The binder covered a mostly helical surface of a restriction endonuclease from Hyphomicrobiales, where hydrophobic side chains and exposed backbone lay among basic residues, with loops at the margins.

The target sequence, possibly one domain of the enzyme: MARKIRDEFASSDSEPEPTICPICERTVPDDQKEKHHLIPKSKGGKTTVVLHHVCHRQIHAIFTDGQLAKTFFTIDALLEDPAMQKFVAWIKTKPAGFSDAAKDSKQGPFSSRGRK

The starting design, a helical minibinder of 93 residues: SPEEERVRETRDAVINISYLIAFLRDQLEESGLGGDPLVQEMYAVMRRLESIMRQLIAAGLRDRRLARQLAENLARLRELAIRFFAIEDRLAQ

A model of the two together, with the target as the first chain:
């Protein structure tokens, strides 16, 4: 009982606090940190959260700005969406290298991933 | 400039769509529903998006007609994906 209450204090006193992506729940590498406007900036949104690059890109691939502003303006709302749930399950099966591959535009429609 | 901003937005869209297609392809393959007309249409739209993206890249991302076609086909793919995941959610129950 006492251990679970104290873990958050004991583990962070002398180190930089790691950023955990609220979408994928993985630690976000410093070079993959991206601010996501909960309501898009184009719709007047000012509140941001820090996400993994791939998660930020996926949110904008799945949802329009209108949908984000109207319905999916919280992390909880995003995570209740079936497509987002499938994405979270999928991204958790990918190694950190997939996050790098997700940034690599050479992995797009011209991909040579069958090549060895 | 407004043109350079539009080109950056098109580049971001191409990158985002590439990740969406990779994700959806894995989901569709894992579903075992390759014979379903919805899944067949999703594959067709994904192939069309890939073709449009190749042409956009070749045009330096500046072809406005191709950029509009990209947006239209992305909207269609999003609609189909919503229906697909609703089906998968029901099957998981």
């Amino acid at each position: 009982m006492a251990r679970k209450i104290r873990d958050e204090f004991a583990s962070s006193d002398s180190e930089p606090e790691p950023t955990i992506c609220p979408i994928c729940e993985r630690t976000v590498p410093d070079d993959q940190k991206e601010k996501h406007h909960l309501i898009p900036k184009s719709k007047g949104g000012k509140t941001t959260v820090v996400l993994h690059h791939v998660c930020h890109r996926q949110i904008h691939a799945i949802f329009t700005d209108g949908q984000l502003a109207k319905t999916f303006f919280t992390i909880d709302a995003l995570l209740e969406d079936p497509a987002m749930q499938k994405f979270v399950a999928w991204i958790k099966t990918k190694p950190a290298g997939f996050s790098d591959a997700a940034k690599d535009s050479k992995q797009g429609p011209f991909s040579s991933r069958g090549r060895k | 400039s407004p043109e350079e901003e539009r080109v950056r937005e098109t580049r971001d869209a191409v990158i985002n769509i590439s990740y969406l297609i990779a994700f959806l392809r894995d989901q569709l393959e894992e579903s075992g529903l390759g014979g379903d007309p919805l899944v067949q249409e999703m594959y067709a739209v994904m192939r069309r998006l890939e073709s449009i993206m190749r042409q956009l890249i070749a045009a330096g991302l500046r072809d406005r007609r191709l950029a509009r076609q990209l947006a239209e086909n992305l909207a269609r793919l999003r609609e189909l994906a919503i229906r697909f995941f609703a089906i998968e959610d029901r099957l998981a129950q």

All structures and binding effects described here, however plausible, were computed and not measured. Each mutant was made from and compared with the template, meaning the best design up to that point. Substitutions always refer to the binder.

## Mutant 1: R54->W

Binder R54, in helix 2, had no lasting contact with the target. R54->W was a far poorer predicted binder and could not be placed reliably on the target. The contacts did not explain why.

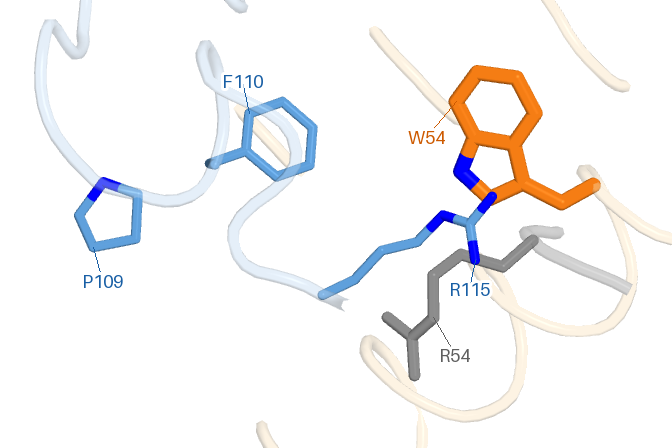
R54->W, with the old side chain gray, the new one orange, and target P109, F110 and R115 blue. These views use one predicted model apiece and draw its polar contacts as dashes; the text goes by what most predictions agree on, which may be fewer bonds.

## Mutant 2: R78->M

From helix 3, binder R78 hydrogen-bonded to the backbone of target H60, A61 and I62 and rested against I62. R78->M scored far below the template, with no trustworthy binding mode. The likely cause was that a methionine side chain cannot donate those hydrogen bonds.

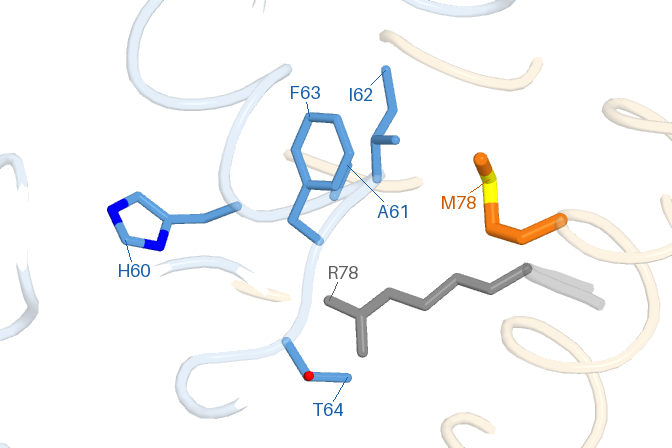
R78->M beside target H60, A61 and I62.

## Mutant 3: D12->F

Binder D12, in helix 1, formed a salt bridge with target R57. D12->F was expected to reduce affinity sharply, and the complex became uncertain. Phenylalanine presumably could not make up for the lost charge pairing.

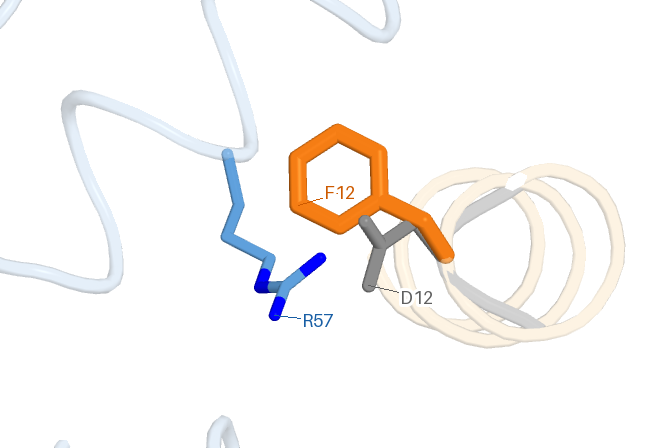
D12->F, overlaid on the template's pose, with target R57.

## Mutant 4: F23->E

In helix 1, binder F23 lay against target K86, F87 and W90. F23->E was computed to be highly unfavorable, and no reliable arrangement emerged. Despite the nearby lysine, a carboxylate probably suited this largely aromatic patch poorly.

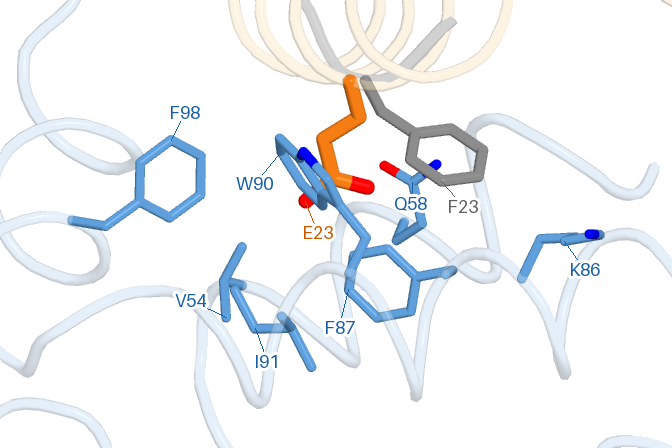
F23->E, overlaid on the template's pose, with target K86, F87 and W90.

## Mutant 5: F23->I + I57->V

This pair changed binder F23, on that same patch, and binder I57, which touched target F110 from helix 2. The mutant was far inferior by the score, its placement unresolved. Both side chains shrank and may have lost packing, but their effects could not be separated.

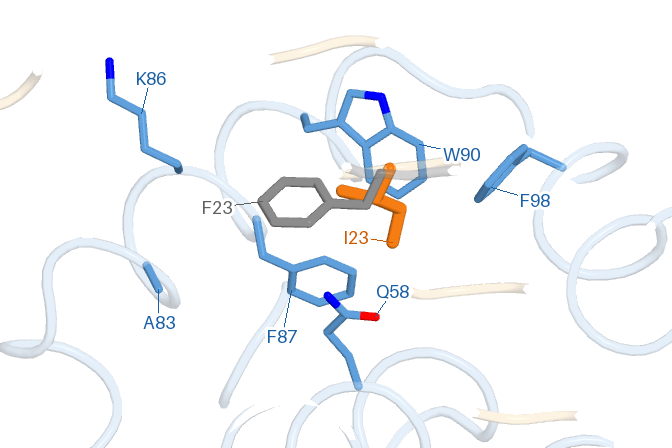
F23->I, overlaid on the template's pose, with target K86, F87 and W90.

## Mutant 6: L20->R + R25->L

In helix 1, binder L20 sat against target A61, while binder R25 had no steady target partner. Together the substitutions scored far below the template and left the binding mode in doubt. A long, charged residue at position 20 may have disrupted a nonpolar contact, though neither change was tested alone.

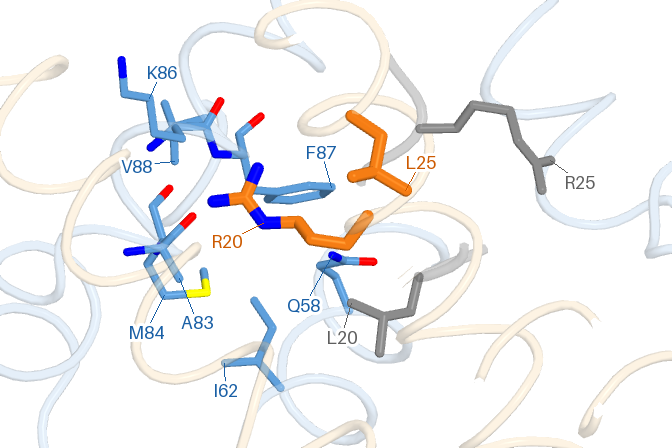
L20->R + R25->L, overlaid on the template's pose, with target Q58, I62 and F87.

## Mutant 7: Y19->F

Binder Y19, in helix 1, contacted target R57, A102 and K103 and hydrogen-bonded to the backbone of target A102, K103 and D104. Y19->F made a much poorer predicted binder, without a dependable complex. Only the hydroxyl was removed, suggesting that its hydrogen bonding mattered.

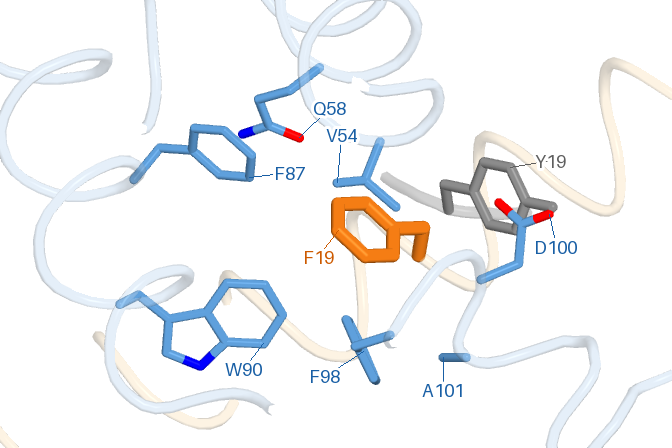
Y19->F with target V54, Q58, F98 and D100.

## Mutant 8: N16->H

Binder N16, also in helix 1, lay against target R57 and hydrogen-bonded to it. A large reduction in affinity was expected for N16->H, whose position on the target was unclear. The bulkier ring perhaps could not reproduce the amide's bonding geometry.

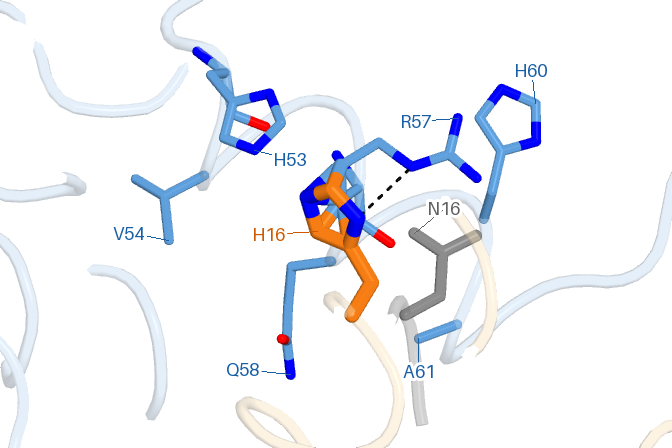
N16->H with target H53, R57, H60 and A61.

## Mutant 9: L20->I

Here binder L20, the partner of target A61, was exchanged for its isomer. L20->I was computed to be strongly unfavorable and yielded no convincing complex. Isoleucine branches closer to the backbone, so shape apparently mattered as well as hydrophobicity.

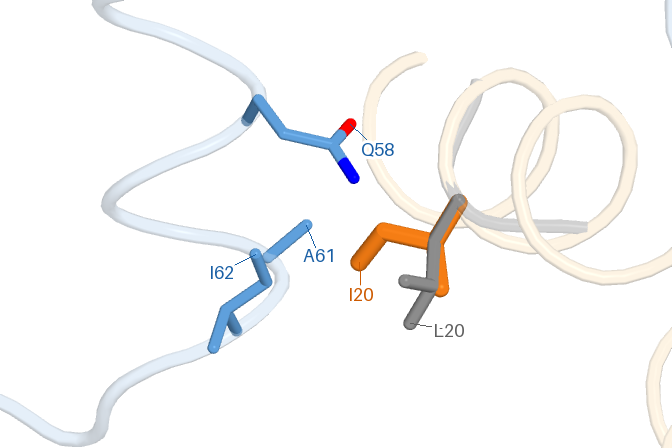
L20->I, overlaid on the template's pose, with target Q58, A61 and I62.

## Mutant 10: I15->L

Binder I15, in helix 1, leaned on target R57. I15->L scored about level with the template and was not kept. Leucine touched target R57 and F110, so either aliphatic shape seemed acceptable here.

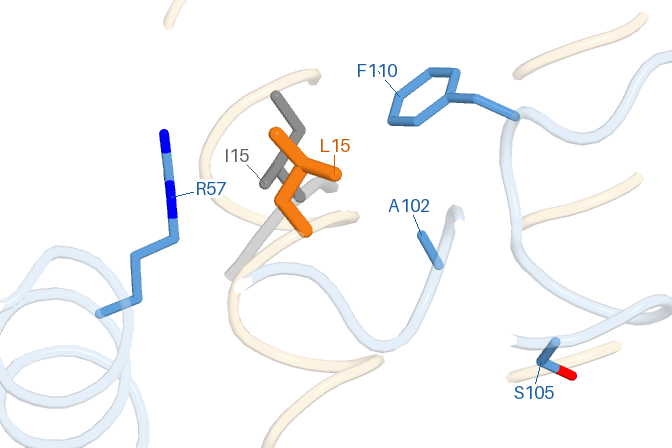
I15->L with target R57 and F110.

## Mutant 11: Q27->M + L74->H

Binder Q27, in helix 1, only grazed target K86 and W90, as binder L74, in helix 3, did target A61. The double mutant was a better predicted binder and became the template. M27 settled against target W90, while H74 contacted target A61 and hydrogen-bonded to its backbone. Binder N16 lost its packing against target R57. Either the flexible thioether on the indole or the new hydrogen bond could have supplied the gain, or both.

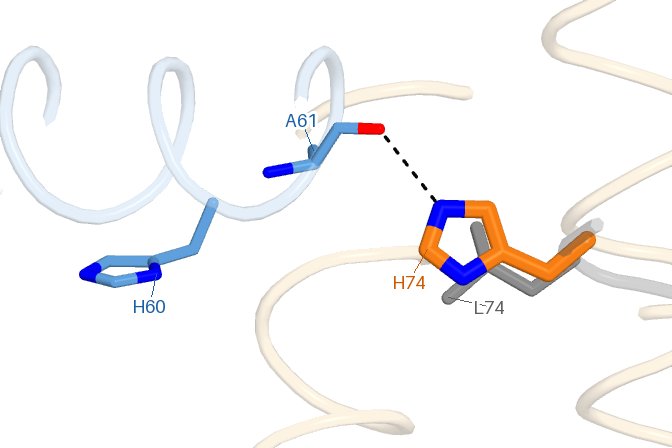
L74->H with target H60 and A61.

## Mutant 12: I87->M

Binder I87, in helix 3, made no persistent target contact. I87->M was computed to be roughly neutral, and the template stood. Methionine also stayed clear of the target, which probably explained the tolerance.

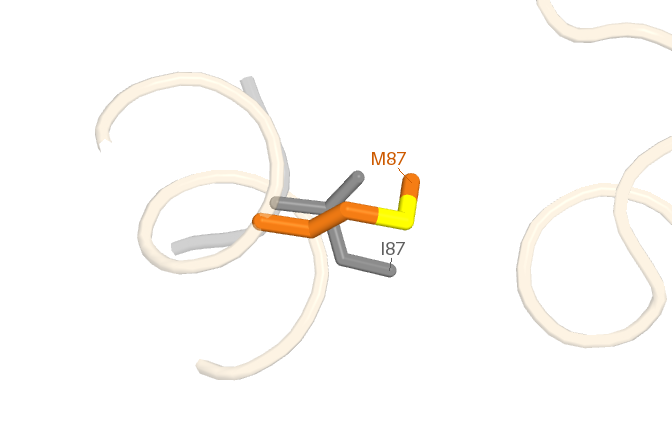
I87->M, with no target residue near enough to draw.

## Mutant 13: D26->Y

Binder D26, in helix 1, touched and hydrogen-bonded to target W90 and formed a salt bridge with target K94. By the score, D26->Y was greatly inferior, and its docking was uncertain. Large, neutral tyrosine probably could not serve both partners as the short carboxylate had.

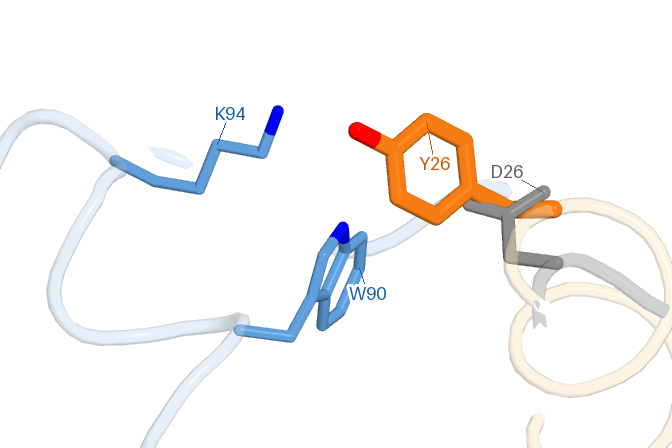
D26->Y with target W90 and K94.

## Mutant 14: F23->Y

In this template, binder F23 nestled among target Q58, K86, F87 and W90. F23->Y was expected to reduce affinity greatly, and no clear binding mode remained. The added hydroxyl may have lacked room or a hydrogen-bond partner.

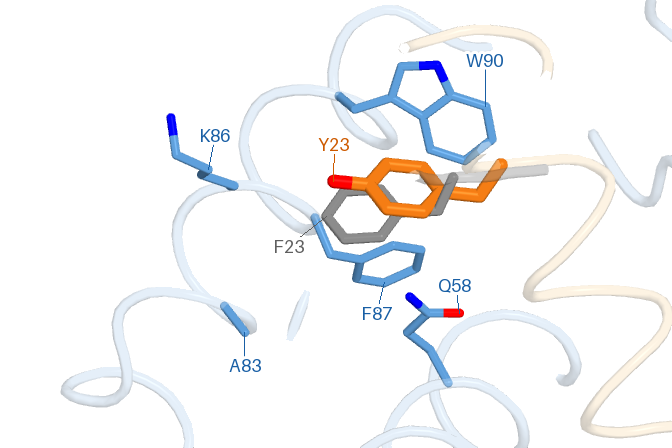
F23->Y with target Q58, K86, F87 and W90.

## Mutant 15: F23->E

Glutamate again replaced binder F23 at target Q58, K86, F87 and W90, now with binder M27 and H74 present. The mutant scored far below the template and had no credible placement. Burying a charge here apparently remained costly.

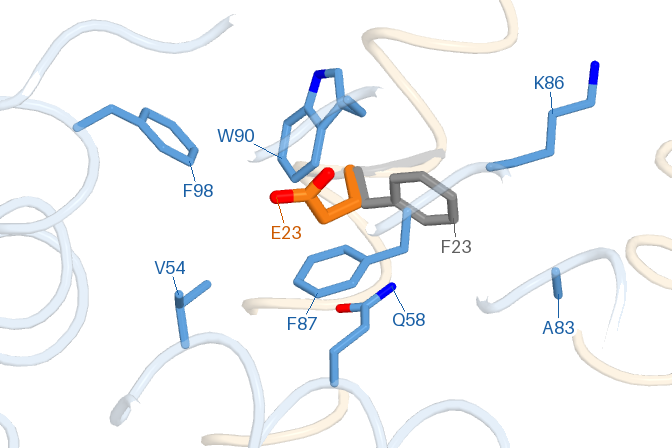
F23->E, overlaid on the template's pose, with target Q58, K86, F87 and W90.

## Mutant 16: F23->I

This time isoleucine alone replaced the binder ring that met target Q58, K86, F87 and W90. F23->I was a poorer predicted binder. Of those partners, I23 kept only W90. Binder E30 gained a hydrogen bond to target W90 and a salt bridge to target K94, and binder R78 paired with target D81. However, target R57 lost its salt bridge with binder D12, packing with I15 and hydrogen bond with N16. The smaller side chain probably underfilled the site and let the binder shift.

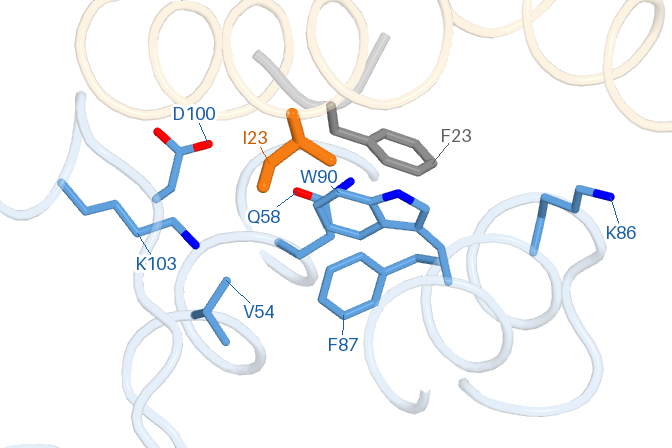
F23->I with target Q58, K86, F87 and W90.

## Mutant 17: A81->M

Binder A81, in helix 3, had no stable contact with the target. A81->M was expected to enhance affinity and was carried forward. Methionine reached target I62 and A83, and binder N16 regained its packing against target R57. The longer side chain likely filled a nonpolar gap.

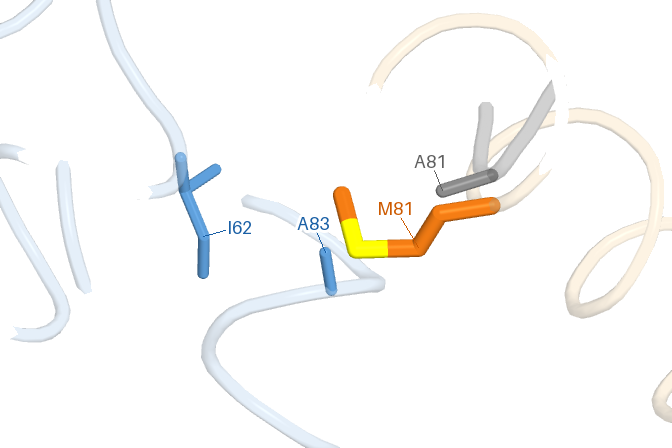
A81->M with target I62 and A83.

## Mutant 18: I15->E

Binder I15 now rested on target R57 and F110. I15->E was computed to be very unfavorable, leaving the complex ill-defined. Given that leucine had been tolerated, the position seemed to need nonpolar packing more than a counter-charge for the arginine.

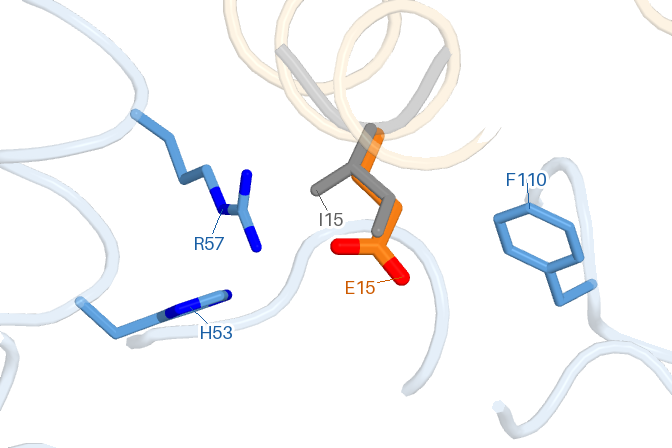
I15->E, overlaid on the template's pose, with target H53, R57 and F110.

## Mutant 19: A22->I

Binder A22, in helix 1, just brushed target W90. A22->I scored above the template and was retained. Isoleucine lay against that tryptophan, probably covering ring surface that alanine could not reach.

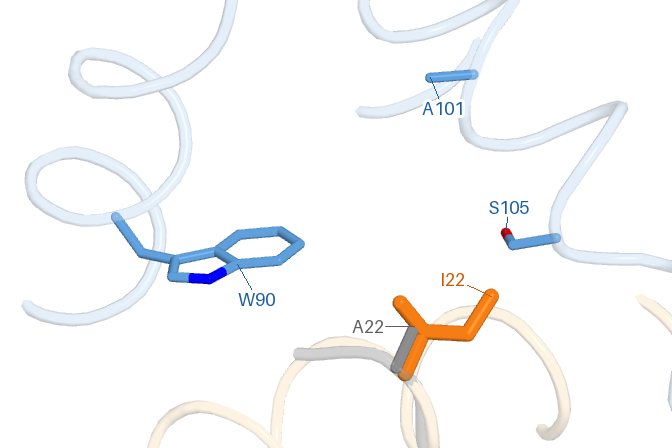
A22->I with target W90, A101 and S105.

## The design and its target

The best design overall was mutant 19, carrying A22->I + Q27->M + L74->H + A81->M. It was a far better predicted binder than the start, and its interface was modelled with confidence.

Its sequence: SPEEERVRETRDAVINISYLIIFLRDMLEESGLGGDPLVQEMYAVMRRLESIMRQLIAAGLRDRRLARQLAENHARLRELMIRFFAIEDRLAQ

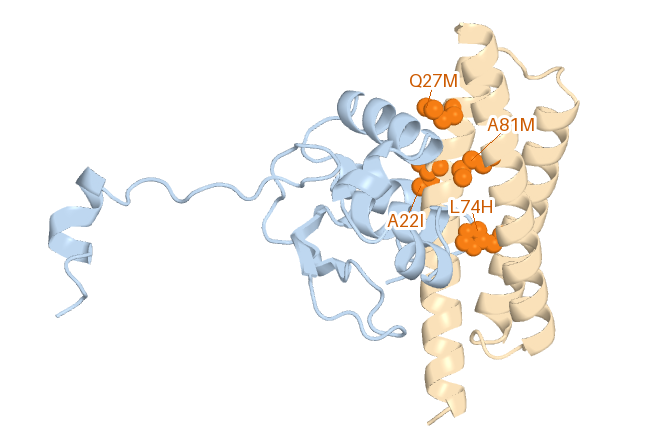
The final complex, with the target pale blue, the binder pale orange and side chains that differ from the start as orange spheres.

Along binder helix 1, the predictions favored polar partners for target R57, namely acidic D12 and the amide of N16, beside an aliphatic residue at 15. They preferred tyrosine to phenylalanine at 19, where the final hydrogen bond went to target H53, and leucine to isoleucine at 20. Around target W90 they favored binder F23 flanked by nonpolar I22, with acidic D26 also reaching target K94.

On binder helix 3, they favored R78 donating hydrogen bonds to the target backbone and a long nonpolar residue at 81. Binder H74 and M27 were supported only as a pair. In the final model, binder V14 and I57 also met target F110, and binder F85, E88 and D89 surrounded target K86, although none of these was tested singly.

The predictions argued against charge at the nonpolar binder positions 15 and 23, and probably 20, against aromatic rings in place of the acids at 12 and 26, and against tryptophan at 54. Even conservative substitutions were disfavored at 19, 20 and 23. What they rewarded was keeping the established contacts while extending small side chains toward nearby hydrophobic surface on the target.